Mutations in an antibody Fv directed at a death-on-curing family toxin

The target was a type II toxin-antitoxin system death-on-curing family toxin from Cytophagales, possibly a single domain of it.

Target sequence (residues unprefixed): MITYQEALEIHQTLLEAFGGASGVREEGLLQSALDRPFAGFGESEFYKTPAEKAGAILESVVKNYPFVDGNKRTGYVLMRLLLRQFGADLQATQDEKYDFVISVASGQIAFPKIAAWIQNKLIAKGAR

Starting Fv (heavy chain H: and light chain L:, each numbered sequentially): VH: EVKLLESGPGLVQPSQTLSLTCTVSGFSFKRSGFSWVRQPPGKGLEWIAAIYIEGNTQYNSALKSRLSINRDTSKSQVFLKMNSLQTEDTAIYFCTRTSGATISFYWGPGTMVTVSS VL: DIQMTQSPPSLSASLGDKVTITCQASQDIEKFLAWYQQKPGKAPRQLIRYATVLELGTPSRFSGSGSGRDFSFSISNVASEDIASYYCLQDYLLPTFGAGTKLEIK

Predicted structure:
Amino acid sequence: MITYQEALEIHQTLLEAFGGASGVREEGLLQSALDRPFAGFGESEFYKTPAEKAGAILESVVKNYPFVDGNKRTGYVLMRLLLRQFGADLQATQDEKYDFVISVASGQIAFPKIAAWIQNKLIAKGAR
Amino acid sequence: EVKLLESGPGLVQPSQTLSLTCTVSGFSFKRSGFSWVRQPPGKGLEWIAAIYIEGNTQYNSALKSRLSINRDTSKSQVFLKMNSLQTEDTAIYFCTRTSGATISFYWGPGTMVTVSS
Amino acid sequence: DIQMTQSPPSLSASLGDKVTITCQASQDIEKFLAWYQQKPGKAPRQLIRYATVLELGTPSRFSGSGSGRDFSFSISNVASEDIASYYCLQDYLLPTFGAGTKLEIK
């Protein structure tokens, strides 16, 4: 699970590298985005696979804009960091990454397609 | 408070199998990954194995044929087995939590394993 | 496997100095690099993750920079408690440590 403080630090690092206005626009939306992957009832989680969990955090950050700026870039990085906690990562070109994030942000693809795209690009961390 | 504590045999003979246990408390075991790292006396750190949240594993490529990492979620324990021990396997063995960015700052104190006749 | 070339192997500094340690990766590892401090007889402690992000409790006089293949770790205003060995670790693929840098105070 990615903590609220970790997400802030990642966001600040990305702003320093790529520019943009600092700050969290809505703290509740950020915390909700970070909690969503592990949300559930009792021992039953709503998002059962790493790809579904990763899609949940990406969709929430990219659509709900918890940060003042850099939501797309931060959302993609947080998604990857979550996948890496499962020993996984994504194999995608820069163009595929860009098109995917834009499709999520614009609402062109619904959550099942978000999760399917991630699953299709998923690789084991340390695979060559 | 997060705690990891390694336990092991201390002294073992060459060709024997090493068995190490890491006992974990203070956080959700089932939502965490774990790694083993070793350090020969006077030498640097060497990552050797990881087990991730869903139980999938990775091994140091040079050691892979001799290693097995497993866990028991009901006991909050992580295990390391290493076959065919040699004197070069003498080291402090550390248990640590694996995170998405790196191995985490939660480390056990380590347990010394000496491989000697 | 990814090799991490860490420099220098040892460093001698005066109190108050700024010191810099470097790691070079054998391939692009993006920012999947951490820095560890290990005091004599102790377990390693992660100071920095994701190349530049300070762990909770890491003093602000520590810093990390870089991405891709070339990474730096700096201590400003070196203090006696900074006597330790320092290691980089990449976690882009199978994790590998740099060989370490021993810091001494003269």
């Amino acid at each position: 699970m990615i903590t609220y403080q970790e997400a802030l630090e990642i966001h600040q690092t990305l702003l320093e590298a790529f520019g943009g206005a600092s700050g969290v626009r809505e703290e509740g939306l950020l915390q909700s985005a970070l909690d969503r992957p592990f949300a559930g009832f009792g021992e039953s989680e709503f998002y059962k696979t790493p790809a579904e969990k990763a899609g949940a955090i990406l969709e929430s950050v990219v659509k709900n804009y918890p940060f003042v700026d850099g939501n797309k870039r931060t959302g993609y990085v947080l998604m990857r960091l979550l996948l890496r906690q499962f020993g996984a990562d994504l194999q995608a070109t820069q163009d595929e990454k860009y098109d995917f994030v834009i499709s999520v942000a614009s609402g062109q693809i619904a959550f099942p397609k978000i999760a399917a795209w991630i699953q299709n690009k998923l690789i084991a961390k340390g695979a060559r | 408070e997060v705690k990891l504590l390694e336990s092991g045999p201390g002294l073992v003979q060459p060709s024997q199998t090493l068995s190490l246990t890491c006992t974990v408390s203070g956080f959700s075991f089932k939502r965490s990954g774990f790694s083993w790292v070793r350090q020969p006396p006077g030498k640097g750190l060497e990552w050797i194995a990881a087990i991730y949240i869903e139980g999938n594993t990775q091994y140091n490529s040079a050691l892979k044929s001799r290693l097995s990492i497993n866990r028991d979620t009901s006991k909050s324990q992580v295990f390391l087995k290493m076959n065919s021990l040699q004197t070069e396997d003498t080291a402090i063995y550390f248990c640590t939590r694996t995170s998405g960015a790196t191995i985490s700052f939660y480390w056990g104190p380590g347990t010394m394993v000496t491989v000697s006749s | 496997d990814i090799q991490m070339t860490q420099s220098p192997p040892s460093l001698s500094a005066s109190l108050g100095d700024k010191v810099t340690i470097t790691c070079q990766a054998s391939q692009d590892i993006e920012k999947f690099l951490a820095w560890y401090q290990q005091k004599p007889g102790k377990a390693p402690r992660q100071l920095i993750r994701y190349a530049t992000v300070l762990e909770l409790g890491t003093p602000s006089r520590f810093s990390g920079s870089g991405s891709g293949r070339d990474f730096s770790f700096s201590i400003s205003n070196v203090a006696s408690e900074d006597i330790a060995s320092y290691y980089c670790l990449q976690d882009y693929l199978l994790p590998t440590f740099g060989a370490g840098t021993k810091l001494e105070i003269k």

All structures and binding changes described here were predicted by computation, not observed.

(1) Together, H:N56→V and H:G100→A raised the predicted affinity of the starting design. In CDR-H2, valine gave up a hydrogen bond to the F86 backbone and only grazed F86 and G87. In CDR-H3, alanine exchanged a backbone hydrogen bond to R84 for light contact with I2, L81 and Q85. H:E54 left P50, but H:Y52 gained packing on Q85 and H:I53 a backbone hydrogen bond to it, suggesting a better fit against this helix end. Both mutations entered the baseline, their separate contributions unknown.

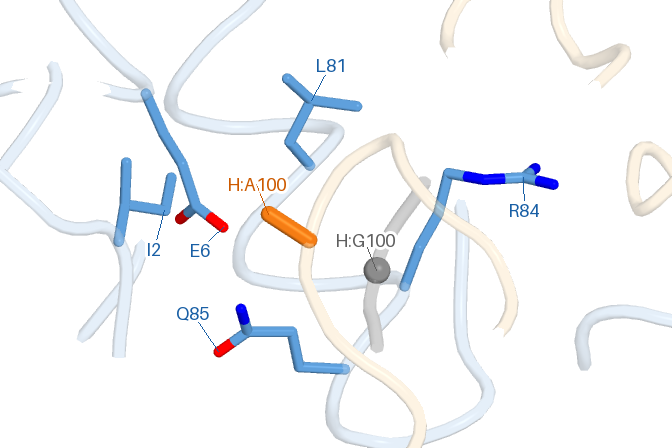
H:G100→A beside I2, E6, L81, R84 and Q85, with the old side chain gray, the new one orange and target residues blue. Dashes in these pictures mark polar contacts in a single prediction; only those that persist from model to model count as bonds in the text.

(2) The predicted outcome of H:Y52→S with H:A100→S was a large loss of engagement. The tyrosine had lain against Q85, F86 and G87 and hydrogen-bonded to K125, while the alanine had brushed I2, L81 and Q85. The mutant could not be placed reliably on the target and was discarded. Losing the broad aromatic surface was a plausible cause, although neither mutation was tested alone.

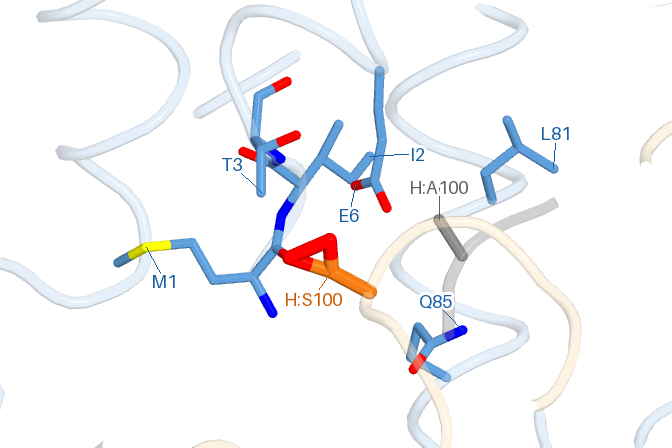
H:A100→S with M1, I2, T3, E6, L81 and Q85.

(3) Of the baseline and the mutant carrying L:F32→G and L:L93→I, the baseline was predicted to bind far better, and was retained. L:F32 in CDR-L1 had rested on R80, L81 and R84, and L:L93 in CDR-L3 had contacted K125 and G126. No dependable bound structure emerged. Glycine probably left the helical patch uncovered, though the branched isoleucine may also have contributed.

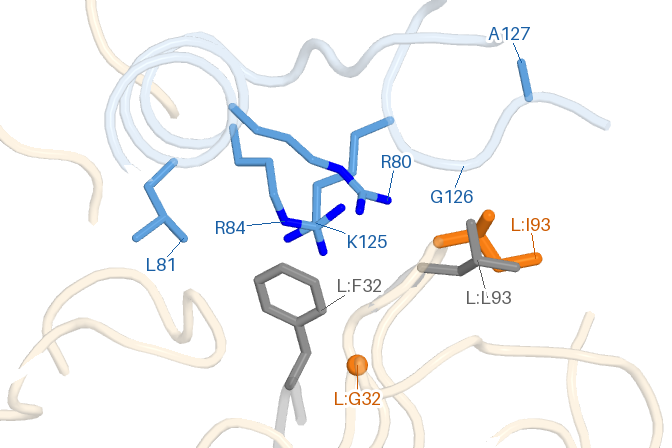
L:F32→G and L:L93→I with R80, L81, R84, K125, G126 and A127.

(4) With L:L93→G, binding was predicted to strengthen. Glycine lost the packing on G126 but kept the backbone hydrogen bond to K125. Neighbouring L:Y92 now packed on G126 and bonded to its backbone, and L:Q27 formed a hydrogen bond to R128. Removing the side chain apparently let CDR-L3 settle against the target's C-terminal segment. The mutation joined the baseline.

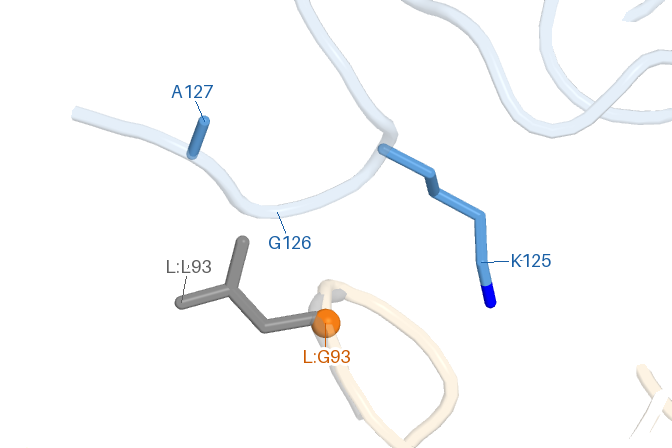
L:L93→G with K125, G126 and A127.

(5) L:Y92→W left predicted affinity essentially unchanged. Tryptophan preserved the backbone hydrogen bond to R84 and the packing on G126, but lost the backbone bond to G126. The larger ring seemed to offer no advantage, and tyrosine was kept.

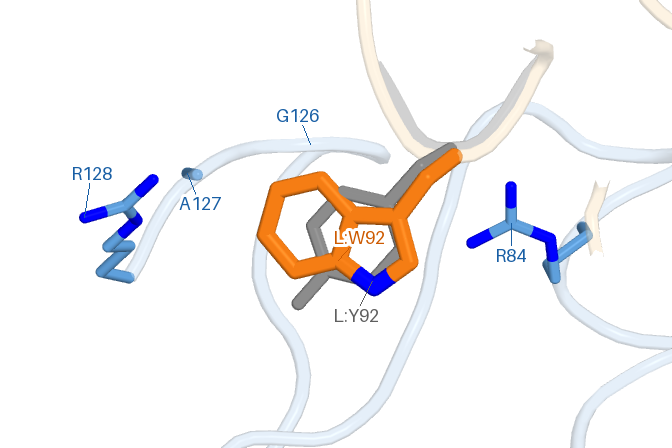
L:Y92→W with R84, G126, A127 and R128.

(6) For L:T52→F with L:D91→T, the computed result was a loss of engagement. Phenylalanine in CDR-L2 turned a marginal contact with T13 into packing. Threonine in CDR-L3 kept the backbone hydrogen bonds to R84 and K125 but lost the salt bridge to K125. Either the bulky ring or the branched threonine may have fitted poorly, but the contacts did not establish the cause. Neither was adopted.

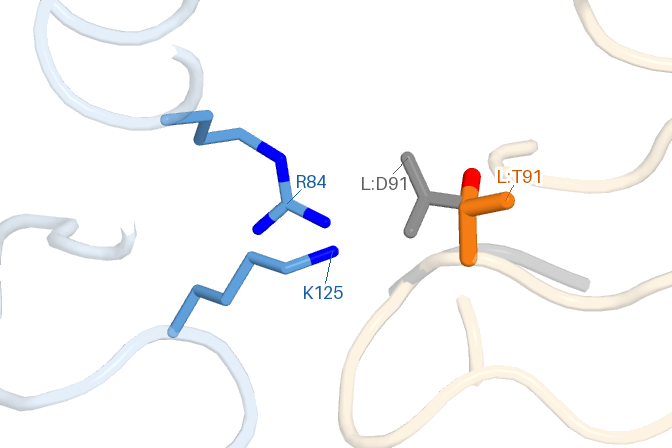
L:D91→T with R84 and K125.

(7) Between the baseline and the L:F32→W mutant, the prediction favored the baseline by a wide margin. Tryptophan packed on L81 and R84 as phenylalanine had, and only the contact of L:K31 with T13 disappeared. So small a difference did not explain the loss, though the larger ring may have strained the fit. Phenylalanine was retained.

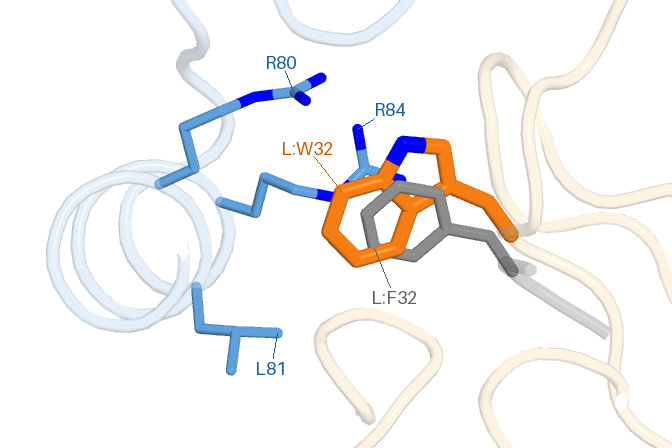
L:F32→W with R80, L81 and R84.

(8) When H:R31→E and L:F32→W were applied together, binding was expected to weaken sharply. Glutamate in CDR-H1 still packed on F38 and gained a backbone hydrogen bond to M1, but forfeited the salt bridge to E45. Tryptophan covered R80, L81 and R84, while L:D91 and L:G93 lost their backbone bonds to K125. Since tryptophan alone had a large predicted cost, the effect of reversing the charge remained unclear. The pair was rejected.

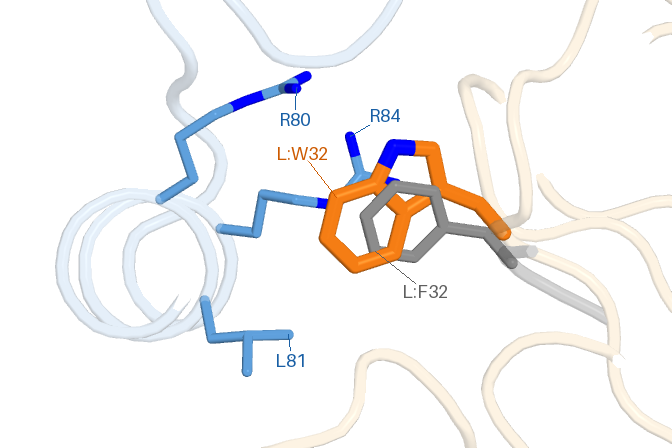
L:F32→W with R80, L81 and R84.

(9) Combining H:Y52→S and H:A101→P greatly lowered predicted affinity. The tyrosine had spanned Q85, F86, G87 and K125, whereas the alanine had only skimmed L81. The mutant had no trustworthy bound position and was dropped. This second loss with H:Y52→S suggested that the ring mattered, although proline could also have distorted CDR-H3.

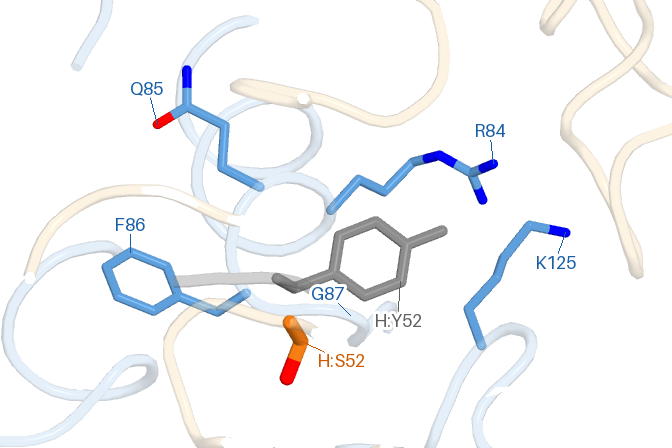
H:Y52→S with R84, Q85, F86, G87 and K125.

(10) The modelled outcome of L:Y50→F with L:Y92→K was no appreciable change. Phenylalanine in CDR-L2 packed on I10 and T13 as tyrosine had, suggesting that the hydroxyl was dispensable. Lysine lost the contacts with R84 and G126 and brought a positive charge near R80, an unfavorable arrangement that carried no evident net penalty. The baseline stood.

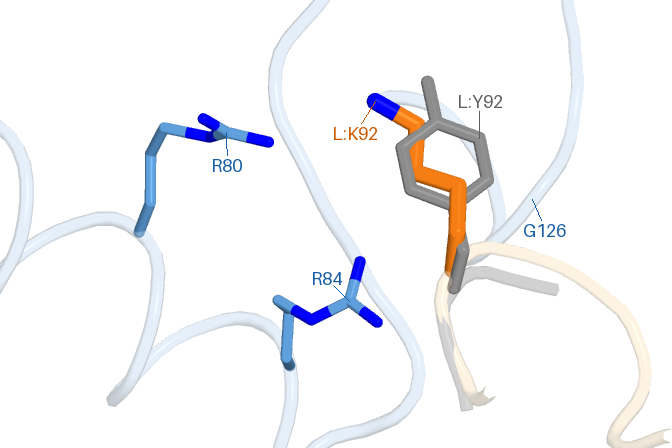
L:Y92→K with R80, R84 and G126.

(11) Of the baseline and the mutant with L:K31→R and L:D91→S, neither was predicted to be the better binder. Arginine in CDR-L1 maintained the packing on T13. Serine kept both backbone hydrogen bonds, to R84 and K125, without the salt bridge. Elsewhere, H:A100 gained packing on Q85 and L:Q27 released R128. The salt bridge thus appeared inessential, and was unlikely to explain mutant 6 by itself. Neither mutation was kept.

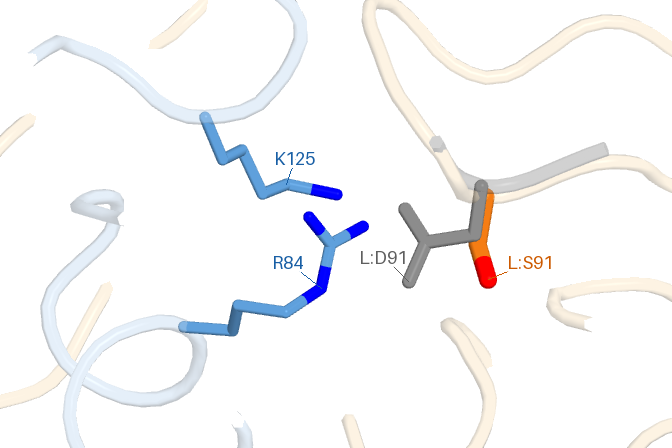
L:D91→S with R84 and K125.

(12) With H:Q58→D and L:V53→I in place, binding was expected to strengthen. Aspartate in CDR-H2 lost a hydrogen bond to the K125 backbone and only brushed G126, while isoleucine in CDR-L2 packed on E9 as valine had. L:Y92 gained packing and a hydrogen bond with R128, and L:L94 packed on G126. These gains may have outweighed the lost contacts of H:Y52 (its K125 hydrogen bond), L:Q27 and L:K31. An added negative charge might also suit the basic C-terminal segment. Both mutations entered the baseline, with neither individually credited.

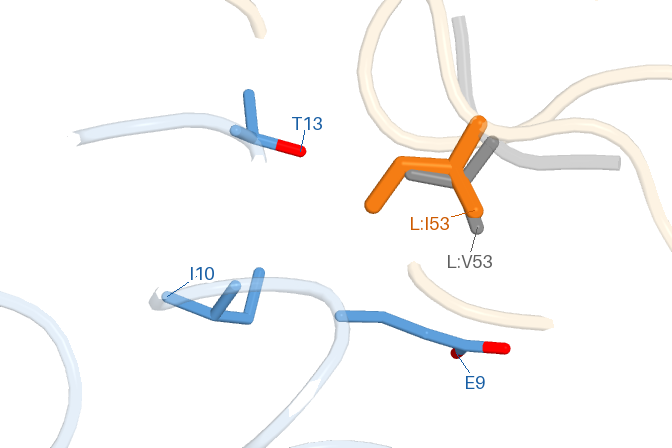
L:V53→I with E9, I10 and T13.

(13) H:R31→S with H:V56→I kept predicted affinity about level. Serine abandoned F38 and the E45 salt bridge for a faint contact with M1, and isoleucine remained marginal at F86. The salt bridge of L:D91 moved from K125 to R84. The arginine's contacts therefore seemed expendable, at least in this combination. The baseline was unchanged.

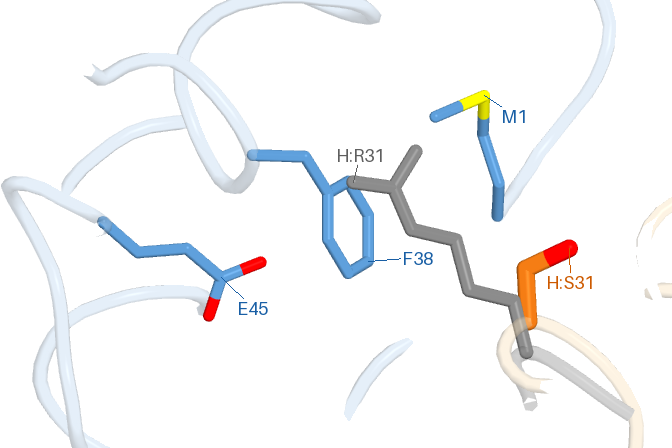
H:R31→S with M1, F38 and E45.

(14) The outcome of L:Y50→W for predicted engagement was little or no change. Tryptophan extended the packing from I10 and T13 to L14 and V77, while H:R31 reached M1 and L:K31 regained T13. This largely nonpolar patch seemed to accommodate any of the three rings tried, without rewarding extra surface. Tyrosine stayed.

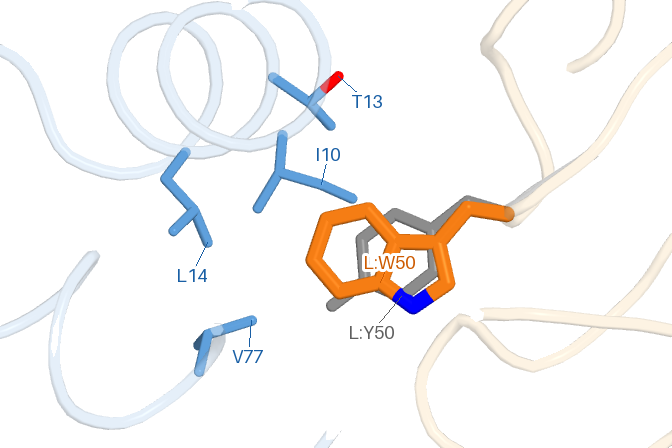
L:Y50→W with I10, T13, L14 and V77.

(15) Between the baseline and the mutant bearing H:T102→N and L:T52→N, the prediction favored neither. H:102 in CDR-H3 made no persistent target contact with either side chain. L:N52 only grazed T13 and E16, and L:I53 added packing on I10. Both positions were probably too peripheral for these modest polar exchanges to matter, and neither was carried forward.

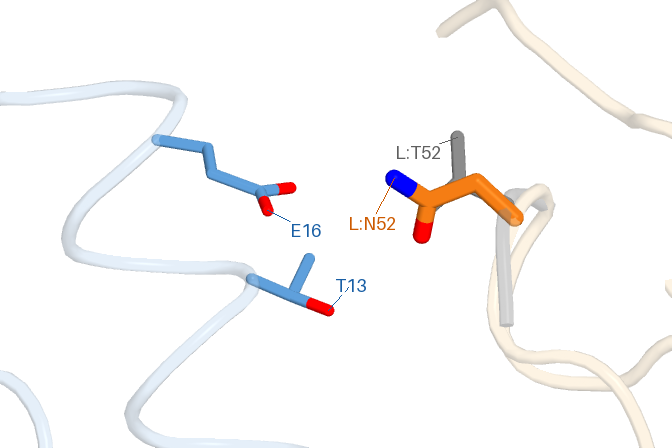
L:T52→N with T13 and E16.

The best design was mutant 12, which carried H:N56→V, H:Q58→D, H:G100→A, L:V53→I and L:L93→G. It had a confidently modelled interface and was predicted to bind far better than the starting Fv.

Final sequence: VH: EVKLLESGPGLVQPSQTLSLTCTVSGFSFKRSGFSWVRQPPGKGLEWIAAIYIEGVTDYNSALKSRLSINRDTSKSQVFLKMNSLQTEDTAIYFCTRTSAATISFYWGPGTMVTVSS VL: DIQMTQSPPSLSASLGDKVTITCQASQDIEKFLAWYQQKPGKAPRQLIRYATILELGTPSRFSGSGSGRDFSFSISNVASEDIASYYCLQDYGLPTFGAGTKLEIK

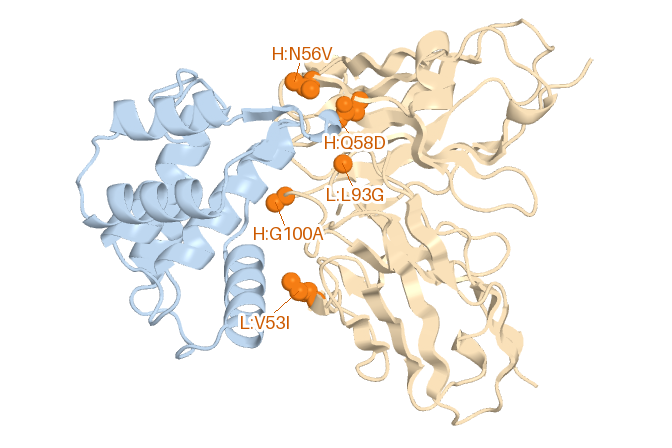
The final complex, with the target pale blue, the binder pale orange and side chains that differ from the start shown as orange spheres.

Overall, the predictions favored a binder that covered the R80–F86 helix with well-fitted rings: phenylalanine at L:32 against R80, L81 and R84, and tyrosine at H:52 across Q85–G87 and K125, supported by H:I53. They also favored glycine at L:93, with the CDR-L3 backbone bonding to R84 and K125. Small nonpolar residues at H:56 and H:100 were favored as a pair, as were H:D58 and L:I53. Each aromatic tried at L:50 suited I10 and T13, and L:92 was permissive before mutant 12. Salt bridges from L:E30 to R80 and L:R49 to E9 persisted but went untested, while those of H:R31 and L:D91 appeared dispensable. The clearest change to avoid was tryptophan at L:32. Glycine there, serine at H:52 and the pairing of L:F52 with L:T91 were also disfavored, though only on evidence from double mutants.